The target is an RNA 2',3'-cyclic phosphodiesterase from unclassified Chloroflexota: MRLFIAIPLPSDVAASAFAALPDLAGLRRVEPELMHLTLAFLGSTPDDRLDAVIAAVRSAADGHAAFDIELDHAGRFPKSGPPRVAWLGMSAGADDASALATAVRDALVARSIAFDEKPFRAHVTLGRVREKATTKEARAIATALDAVRMSPLRFTADAVHVIESHVSSKGPRYTSRAAVPLSVGGKRVGGSPGDDHRARDDRRSVPRPPRA

The starting design is a 93-residue helical minibinder: QLKKYSQEEIQEAIEDYFDEGREDGNEEVYDFLKKVIKAQFDLQRKFFDENDISFDKFLDVFLDYIKEGQPTANSFEYFLRLFKEDVEERRRQ

This is the structural model for those sequences.
Amino acid sequence: MRLFIAIPLPSDVAASAFAALPDLAGLRRVEPELMHLTLAFLGSTPDDRLDAVIAAVRSAADGHAAFDIELDHAGRFPKSGPPRVAWLGMSAGADDASALATAVRDALVARSIAFDEKPFRAHVTLGRVREKATTKEARAIATALDAVRMSPLRFTADAVHVIESHVSSKGPRYTSRAAVPLSVGGKRVGGSPGDDHRARDDRRSVPRPPRA
Amino acid sequence: QLKKYSQEEIQEAIEDYFDEGREDGNEEVYDFLKKVIKAQFDLQRKFFDENDISFDKFLDVFLDYIKEGQPTANSFEYFLRLFKEDVEERRRQ
């Protein structure tokens, strides 16, 4: 099975993120129901390892409080030359997302579960530049991304999902195999103050990610 | 004409794309992955022609599939099989 670990966007936030860019020639836009913040990509994973993956996520989530994310700017990869990926970034929630991603990855290592070890970059993918995009189209995409002006899109990250990606001739389709709540009321590490409202965070479990 | 790539060569092309082509914009790495995947597509040309699937459409779906964390040749063979099964299922509808 093909797996990744992520925080899906709530449907209203995903719709607003989709509206951050117009339709642009040469840009394949991510459908709102597929938008997510990726914590770890596992890829091809033996089916009998699914329970171990879920256990890793539960172990990581137990030590981390729910946190607020503000998607507040657009960017691209690479940062220079023709763009290939358009994304939304965050200032609020970036450190919490990074700490959670580290905890998830450490828990995967502890269980000998393979994952993509590229450095974590907190972002939400908006779209990918088509292979056939012309230089003019790629430049227009870059100009449009540089011109994005947006009010922050706010949501609470209150659950971590283990997501299976299915092959479709129309693009990927996602199934949530587990939704693991984040903790309420504080960081487990050092017992320092965390979130101060447990009931709020538990009630905000994110539903299954949209299909392609 | 039609070149067969080994499983190791396919895997290396995918891994290089994840490391340098996807986000860092290395055109040589990107072009090599495309060449490798084109060769695999051409081995299936009869099927794709019969179902009006262009290489560009196939490549777009494949690149979406191999988002971060999909570095193995087994992942391509699995992708290809399921892609073809989905095309056949949609045709029956």
């Amino acid at each position: 099975m093909r797996l990744f670990i992520a925080i899906p966007l709530p449907s209203d936030v995903a719709a607003s993120a989709f509206a951050a860019l117009p339709d642009l020639a040469g840009l394949r836009r991510v459908e709102p129901e597929l938008m997510h913040l990726t914590l770890a990509f596992l890829g091809s994973t033996p089916d009998d390892r699914l329970d171990a993956v879920i256990a890793a996520v539960r172990s990581a989530a137990d030590g981390h409080a729910a946190f607020d994310i503000e998607l507040d700017h657009a960017g691209r990869f690479p940062k220079s030359g023709p763009p290939r990926v358009a994304w939304l970034g965050m200032s609020a929630g970036a450190d919490d997302a990074s700490a959670l991603a580290t905890a998830v990855r450490d828990a995967l290592v502890a269980r000998s579960i393979a994952f993509d070890e590229k450095p974590f970059r907190a972002h939400v993918t908006l779209g990918r530049v088509r292979e056939k995009a012309t230089t003019k189209e790629a430049r227009a995409i870059a100009t449009a991304l540089d011109a994005v002006r947006m009010s922050p899109l706010r949501f609470t990250a209150d659950a971590v999902h283990v997501i299976e990606s299915h092959v479709s001739s129309k693009g990927p389709r996602y199934t949530s195999r587990a939704a693991v709540p984040l903790s309420v009321g504080g960081k487990r590490v050092g017992g320092s103050p965390g979130d101060d409202h447990r009931a709020r965070d538990d009630r905000r479990s994110v539903p299954r990610p949209p299909r392609a | 004409q039609l070149k067969k790539y080994s499983q190791e060569e396919i895997q290396e092309a995918i891994e290089d794309y994840f490391d340098e082509g996807r986000e860092d914009g290395n055109e040589e790495v990107y072009d090599f992955l495309k060449k490798v995947i084109k060769a695999q597509f051409d081995l299936q040309r009869k099927f794709f022609d019969e179902n009006d699937i262009s290489f560009d459409k196939f490549l777009d779906v494949f690149l979406d599939y191999i988002k971060e964390g999909q570095p193995t040749a087994n992942s391509f063979e699995y992708f290809l099989r399921l892609f073809k099964e989905d095309v056949e299922e949609r045709r029956r509808q």

The site spans strands and loops of the target and is rich in basic residues, including R2, R28, R84, K118, R121 and R128. The target also presents F41 and F77, the acidic D116 and E131, and a loop from V167 to P172. The binder lays helix 3 across this surface, with helix 4 against that loop.

All structures and outcomes here are a model's best estimates, and none has been measured. Each design is made from the incumbent, the best design so far, and compared with it.

## Design 1: F18D/L59F/Y78E

In terms of predicted binding, F18D/L59F/Y78E makes the binder far inferior to the incumbent. Beforehand, binder F18 has a backbone hydrogen bond to target K118, L59 rests on target E131, and Y78 has no consistent partner on the target. The variant cannot be placed reliably, so no replacement can be singled out.

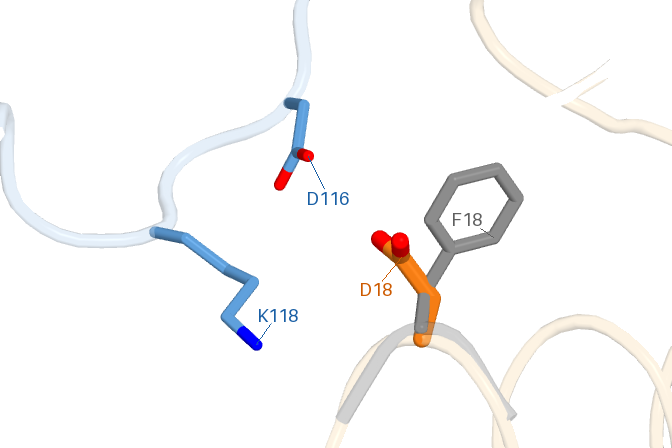
F18D laid onto the earlier pose near target D116 and K118, with the old side chain gray, the new one orange and target residues blue. The close-ups each come from a single predicted structure, whose polar contacts are dashed; the text follows the consensus of the predictions, so the two can differ.

## Design 2: K34Y/E68W

The computed binding outlook for K34Y/E68W is strongly negative. Binder K34 normally forms a salt bridge with target E131, and E68 lies against target F41. Both charges give way to bulky aromatic rings, which may fit this polar surface poorly, although there is no dependable complex to inspect.

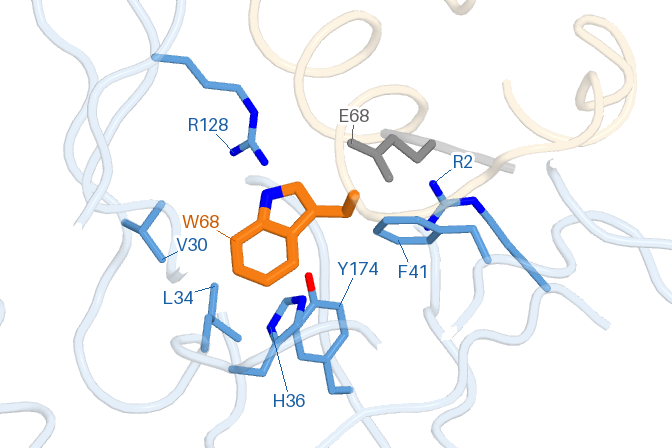
E68W laid onto the earlier pose among target R2, F41, R128 and Y174.

## Design 3: D24R/I66T/E68K

D24R/I66T/E68K is expected to weaken the complex greatly. Binder D24 and I66 only graze target P78 and R2, respectively, while E68 meets target F41. The new binding mode is uncertain, but turning two acids into bases plausibly creates repulsion at so basic a site.

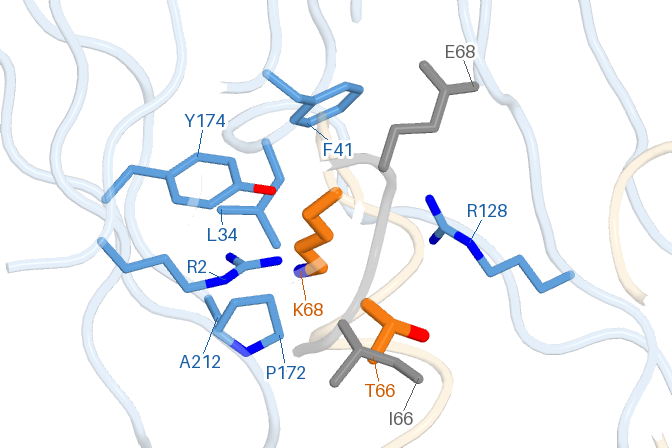
E68K and I66T laid onto the earlier pose near target R2, F41 and R128.

## Design 4: F18D/K34R/K67D

The model suggests that F18D/K34R/K67D leaves affinity much higher than before, and this design becomes the incumbent. Where binder K67 holds a positive charge beside target R128, D67 forms a salt bridge. Binder D18 trades a backbone hydrogen bond for a salt bridge with target K118, and R34 preserves the bridge to target E131.

The pose also shifts. Binder E68 gains a salt bridge with target R2, while D60 loses its bridge to target R130 and hydrogen bonds to the backbone of target E131, close to that residue's negative charge. Better charge matching by the new aspartates is the likely benefit, though neither is tested alone.

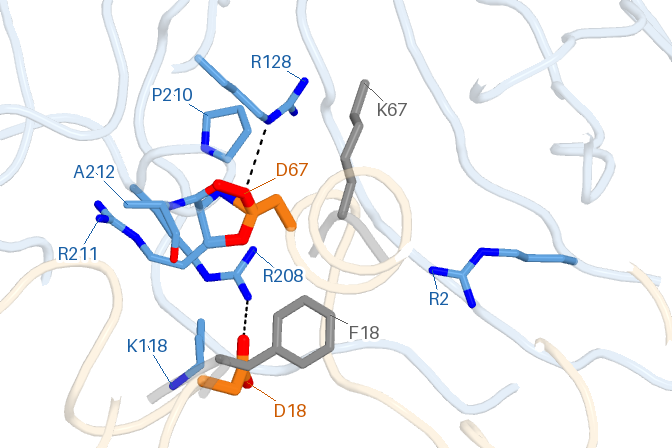
K67D and F18D with target R2, K118 and R128.

## Design 5: D56E/K57Y

D56E/K57Y yields a binder predicted to grip the target far less firmly than the incumbent. Binder D56 lies against target K132, and K57 sits near the like charge of target K170. Removing that repulsion looks helpful, yet the variant finds no convincing placement. The old contacts do not explain why.

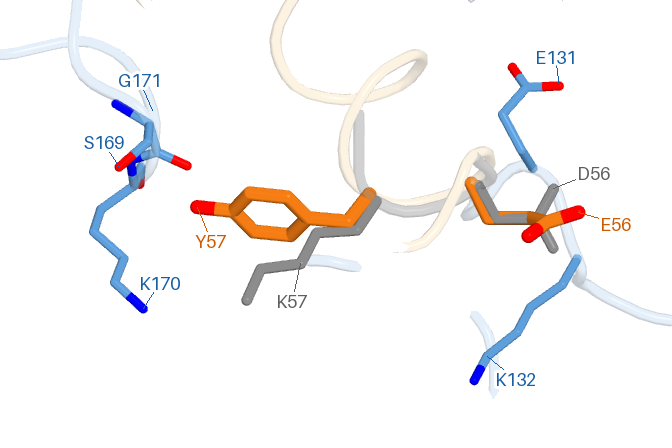
K57Y and D56E laid onto the earlier pose near target E131, K132 and K170.

## Design 6: E23D/D60W/Y65N

What E23D/D60W/Y65N produces in the model is much weaker binding. In the incumbent, E23 pairs with target R121, D60 nestles among target R28, R130 and E131, and Y65 leans on target R2 and V167. The new contacts are unresolved. Tryptophan may crowd position 60, and asparagine cannot supply the tyrosine's packing surface.

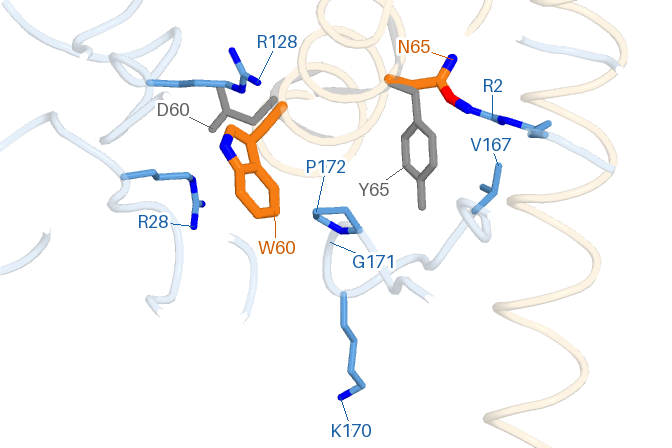
D60W and Y65N with target R2, R28, R128 and V167.

## Design 7: Q44N/L59F

For binding the target, Q44N/L59F is predicted to be superior to the incumbent, and both replacements are carried forward. Binder position 44 makes no lasting target contact with either side chain. F59 rests on target E131 as the leucine does, and the acid close to E131 is now binder D56 instead of D60.

The broader ring may pack better, but an indirect effect of Q44N cannot be excluded. With F18D and L59F both in the incumbent, Y78E becomes the main suspect in design 1.

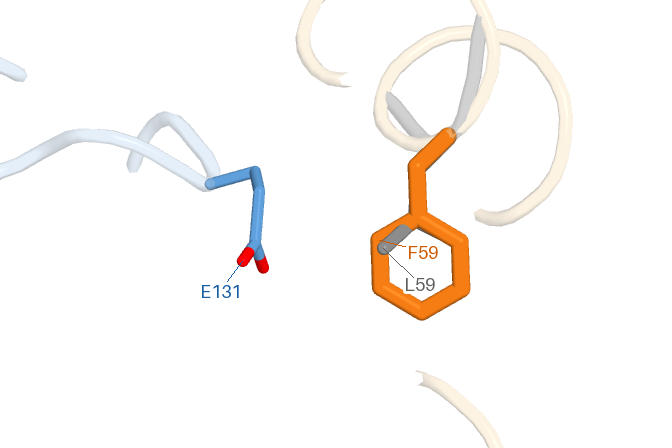
L59F beside target E131.

## Design 8: D18Y/D67L

For D18Y/D67L, the predicted binding outlook is sharply negative. The salt bridges to target K118 and R128 both disappear. Binder Y18 packs against and hydrogen bonds with target D116 and K118, while L67 only brushes target F41 and R128. The tyrosine's contacts apparently cannot compensate, which supports the charge-matching interpretation of design 4.

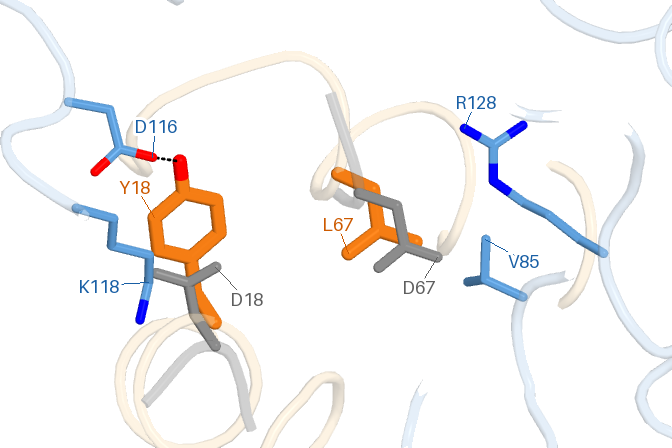
D18Y and D67L with target D116, K118 and R128.

## Design 9: E23D/D56G

E23D/D56G is expected to leave the complex about as strong as before, so the incumbent stays. The shorter binder D23 still touches target F77 but loses the salt bridge to target R121. G56 gives up most contact with target E131 and K132. Binder F55 now meets E131, and binder Y30 loses its hydrogen bond to it. The lost interactions seem either dispensable or offset by the new packing.

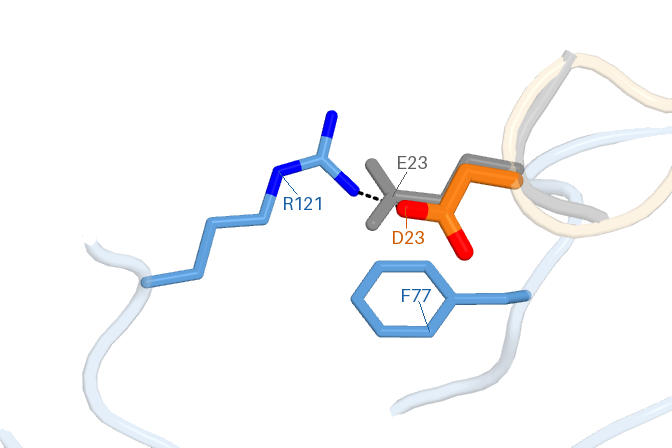
E23D with target F77 and R121.

## Design 10: E68D/G69M

The model puts affinity much lower after E68D/G69M. Binder E68 forms a salt bridge with target R2, lies against target F41 and hydrogen bonds to target S165 and Y174. D68 keeps only Y174 of these partners and pairs with target R128 instead. Binder M69 adds packing against target R2 and G43. Glutamate's reach probably matters, although losing a flexible loop glycine could also be costly.

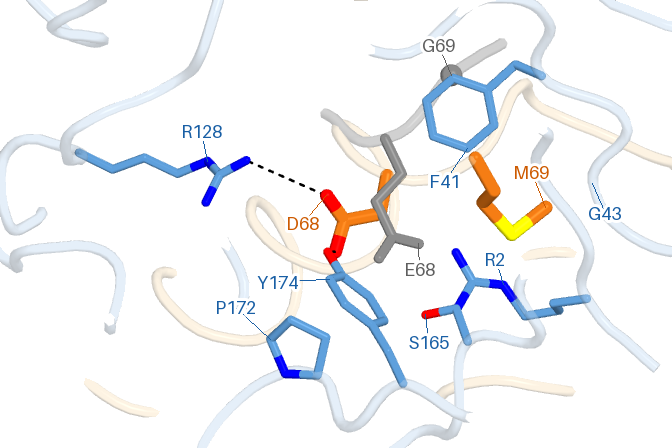
E68D and G69M with target R2, F41, G43, R128, S165 and Y174.

## Design 11: D60T/E68Q

D60T/E68Q gives a binder whose modelled grip is far looser than the incumbent's. Q68 retains the glutamate's partners, but its salt bridge to target R2 becomes a hydrogen bond. T60 leaves target R130 and E131 for target R28, and binder D56 makes polar contacts with the vacated pair. Together with design 10, this suggests that position 68 needs charge as well as length, though D60T may share the blame.

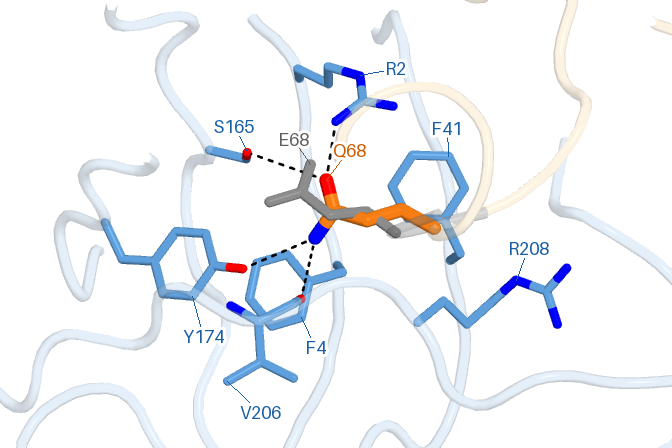
E68Q with target R2, F41, S165 and Y174.

## Design 12: Y65Q/F83T

The predicted result of Y65Q/F83T is much weaker binding. Binder Q65 keeps the backbone hydrogen bond to target R2 and bonds through its side chain too, but loses the tyrosine's packing on target V167. T83 scarcely reaches target S169, on which F83 rests. Small polar side chains appear to be poor substitutes for rings along this target loop.

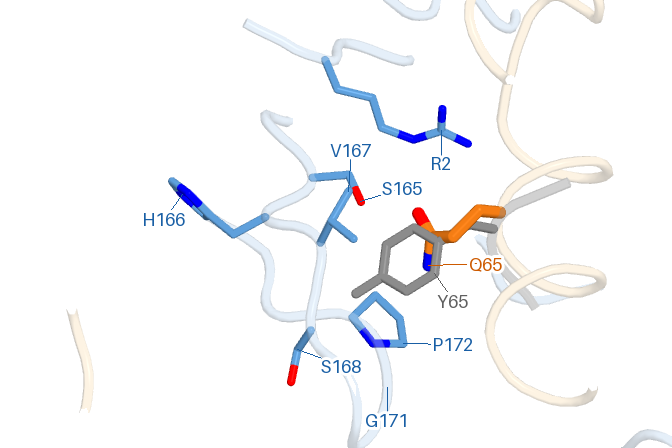
Y65Q with target R2, S165, V167 and P172.

## Design 13: Y65L/F79R

Y65L/F79R is computed to make the binder far inferior to the incumbent. Binder Y65 and F79 both cover target V167, and without them the model reaches no trustworthy arrangement. Leucine offers less surface and arginine brings a charge to a nonpolar contact, so either could disrupt this patch.

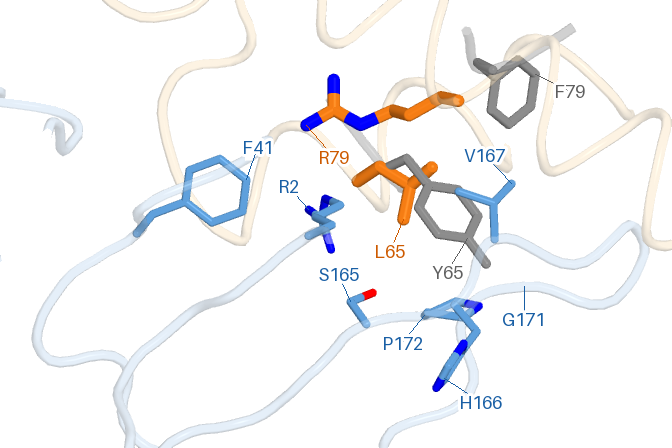
Y65L and F79R with target R2, F41 and V167.

## Design 14: Y30I/F59L/F83V

The modelled outlook for Y30I/F59L/F83V is strongly negative. Binder I30 stays against target R84 but cannot make the tyrosine's hydrogen bond to target E131. L59 still touches E131, while V83 largely loses contact with target S169. All three side chains shrink, so poorer packing is a plausible cause, and a new salt bridge from binder D18 to target R211 does not rescue the design.

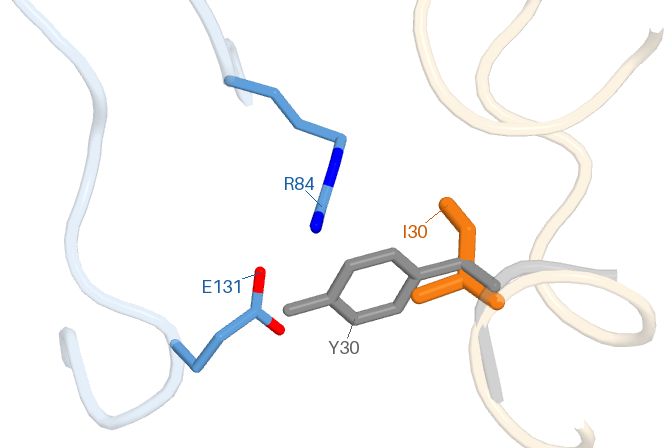
Y30I with target R84 and E131.

## Design 15: Y30Q/Y65K

Y30Q/Y65K is expected to weaken the complex severely. It removes the binder rings that lie against target R84 and V167, and no reliable pose remains. Lysine at binder position 65 would also sit near target R2, so repulsion may compound the lost packing.

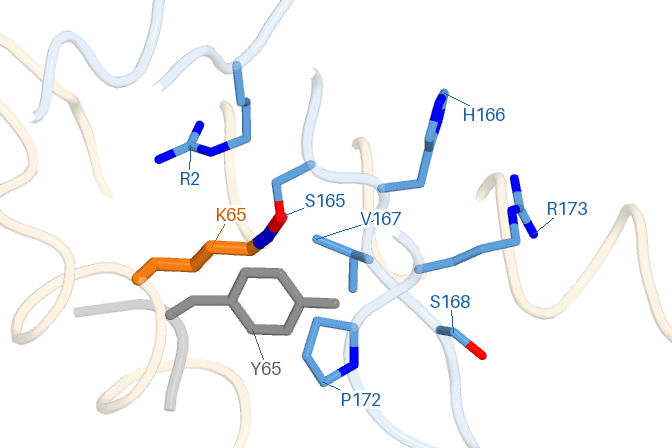
Y65K with target R2, S165 and V167.

## Design 16: D56Q/D67R/L82I

According to the model, D56Q/D67R/L82I leaves affinity far lower than before. Binder D56 contacts target E131 and K132, D67 pairs with target R128, and L82 touches target V167. The variant's placement is uncertain, but restoring a positive charge opposite R128 is the likeliest problem, in keeping with designs 4 and 8.

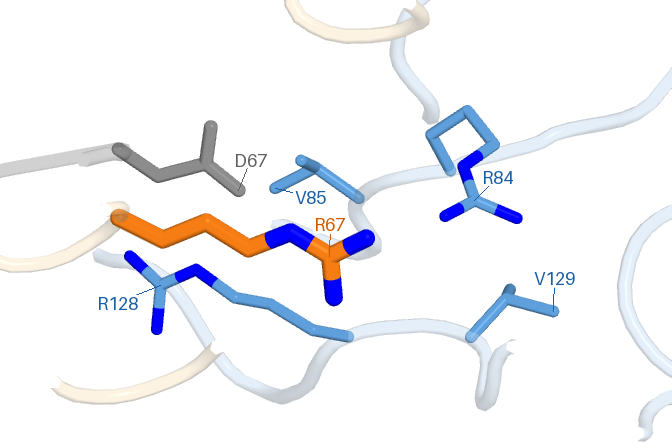
D67R with target R84, V85, R128 and V129.

## Design 17: R22I/V87H

R22I/V87H yields a binder predicted to hold the target less firmly than the incumbent. I22 removes a positive charge near target K118 but only skims target F77, P78 and V85. H87, like the valine, hardly meets target S169. The cost may be indirect, since binder D86 loses a hydrogen bond to S169 and binder D64 loses contact with target P172.

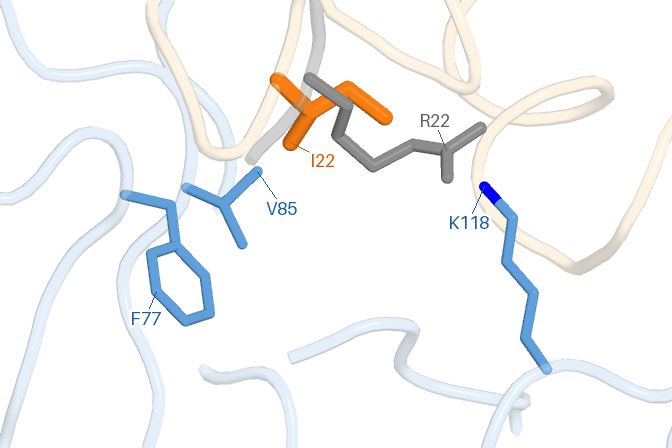
R22I with target F77, V85 and K118.

## Design 18: F59R/V87E

What F59R/V87E is predicted to produce is much weaker binding. Binder R59 still lies against target E131, without forming a salt bridge, and E87 gains a hydrogen bond to target S169. Binder D56 and D60 gain salt bridges, but E23 leaves target F77 and binder R34 approaches the like charge of target R84. These mixed changes do not readily explain so large a loss.

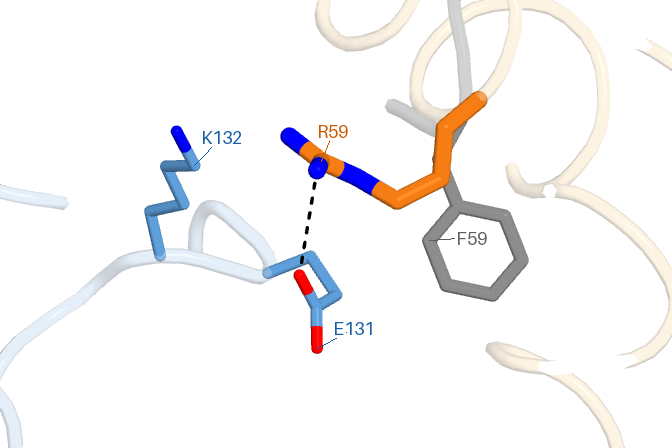
F59R with target E131 and K132.

## What the target wants

The best design overall is design 7, which carries F18D/K34R/Q44N/L59F/K67D and is predicted to bind far better than the start, with a confidently modelled interface.

Its sequence is: QLKKYSQEEIQEAIEDYDDEGREDGNEEVYDFLRKVIKAQFDLNRKFFDENDISFDKFFDVFLDYIDEGQPTANSFEYFLRLFKEDVEERRRQ

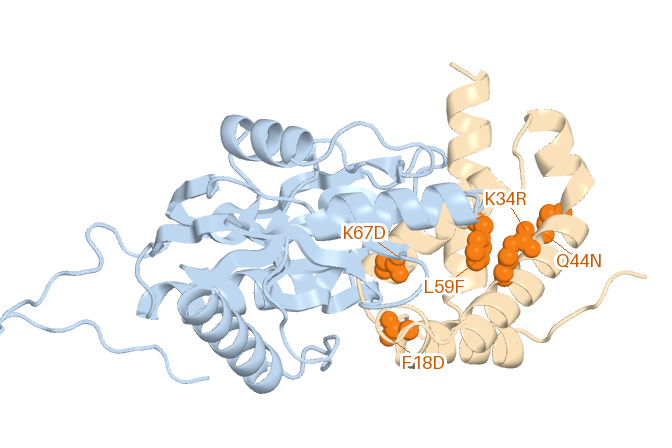
The final complex, with the target pale blue, the binder pale orange and the side chains that differ from the start as orange spheres.

The predictions favor binder acids facing the target's bases: D18 at K118, D67 at R128, the unvaried D64 at R28 and R128, and E68 at R2. Position 68 appears to need glutamate specifically, which combines negative charge with the reach to hydrogen bond to target S165 and Y174.

Around these charges, the predictions favor aromatic packing, with binder Y65 and F79 on target V167, F83 on target S169, Y30 on target R84 and F59 on target E131. Binder R34 and D60 make polar contacts with E131, while D86 and R90 hydrogen bond to target S169 and S168. Binder positions 23 and 56 seem to tolerate smaller side chains.

Because every design combines replacements, these preferences remain inferences. The predictions favor avoiding positive charge at binder positions 67 and 68, a shortened or neutralized E68, and the exchange of interface rings for smaller or charged side chains, even when the exchange adds a hydrogen bond.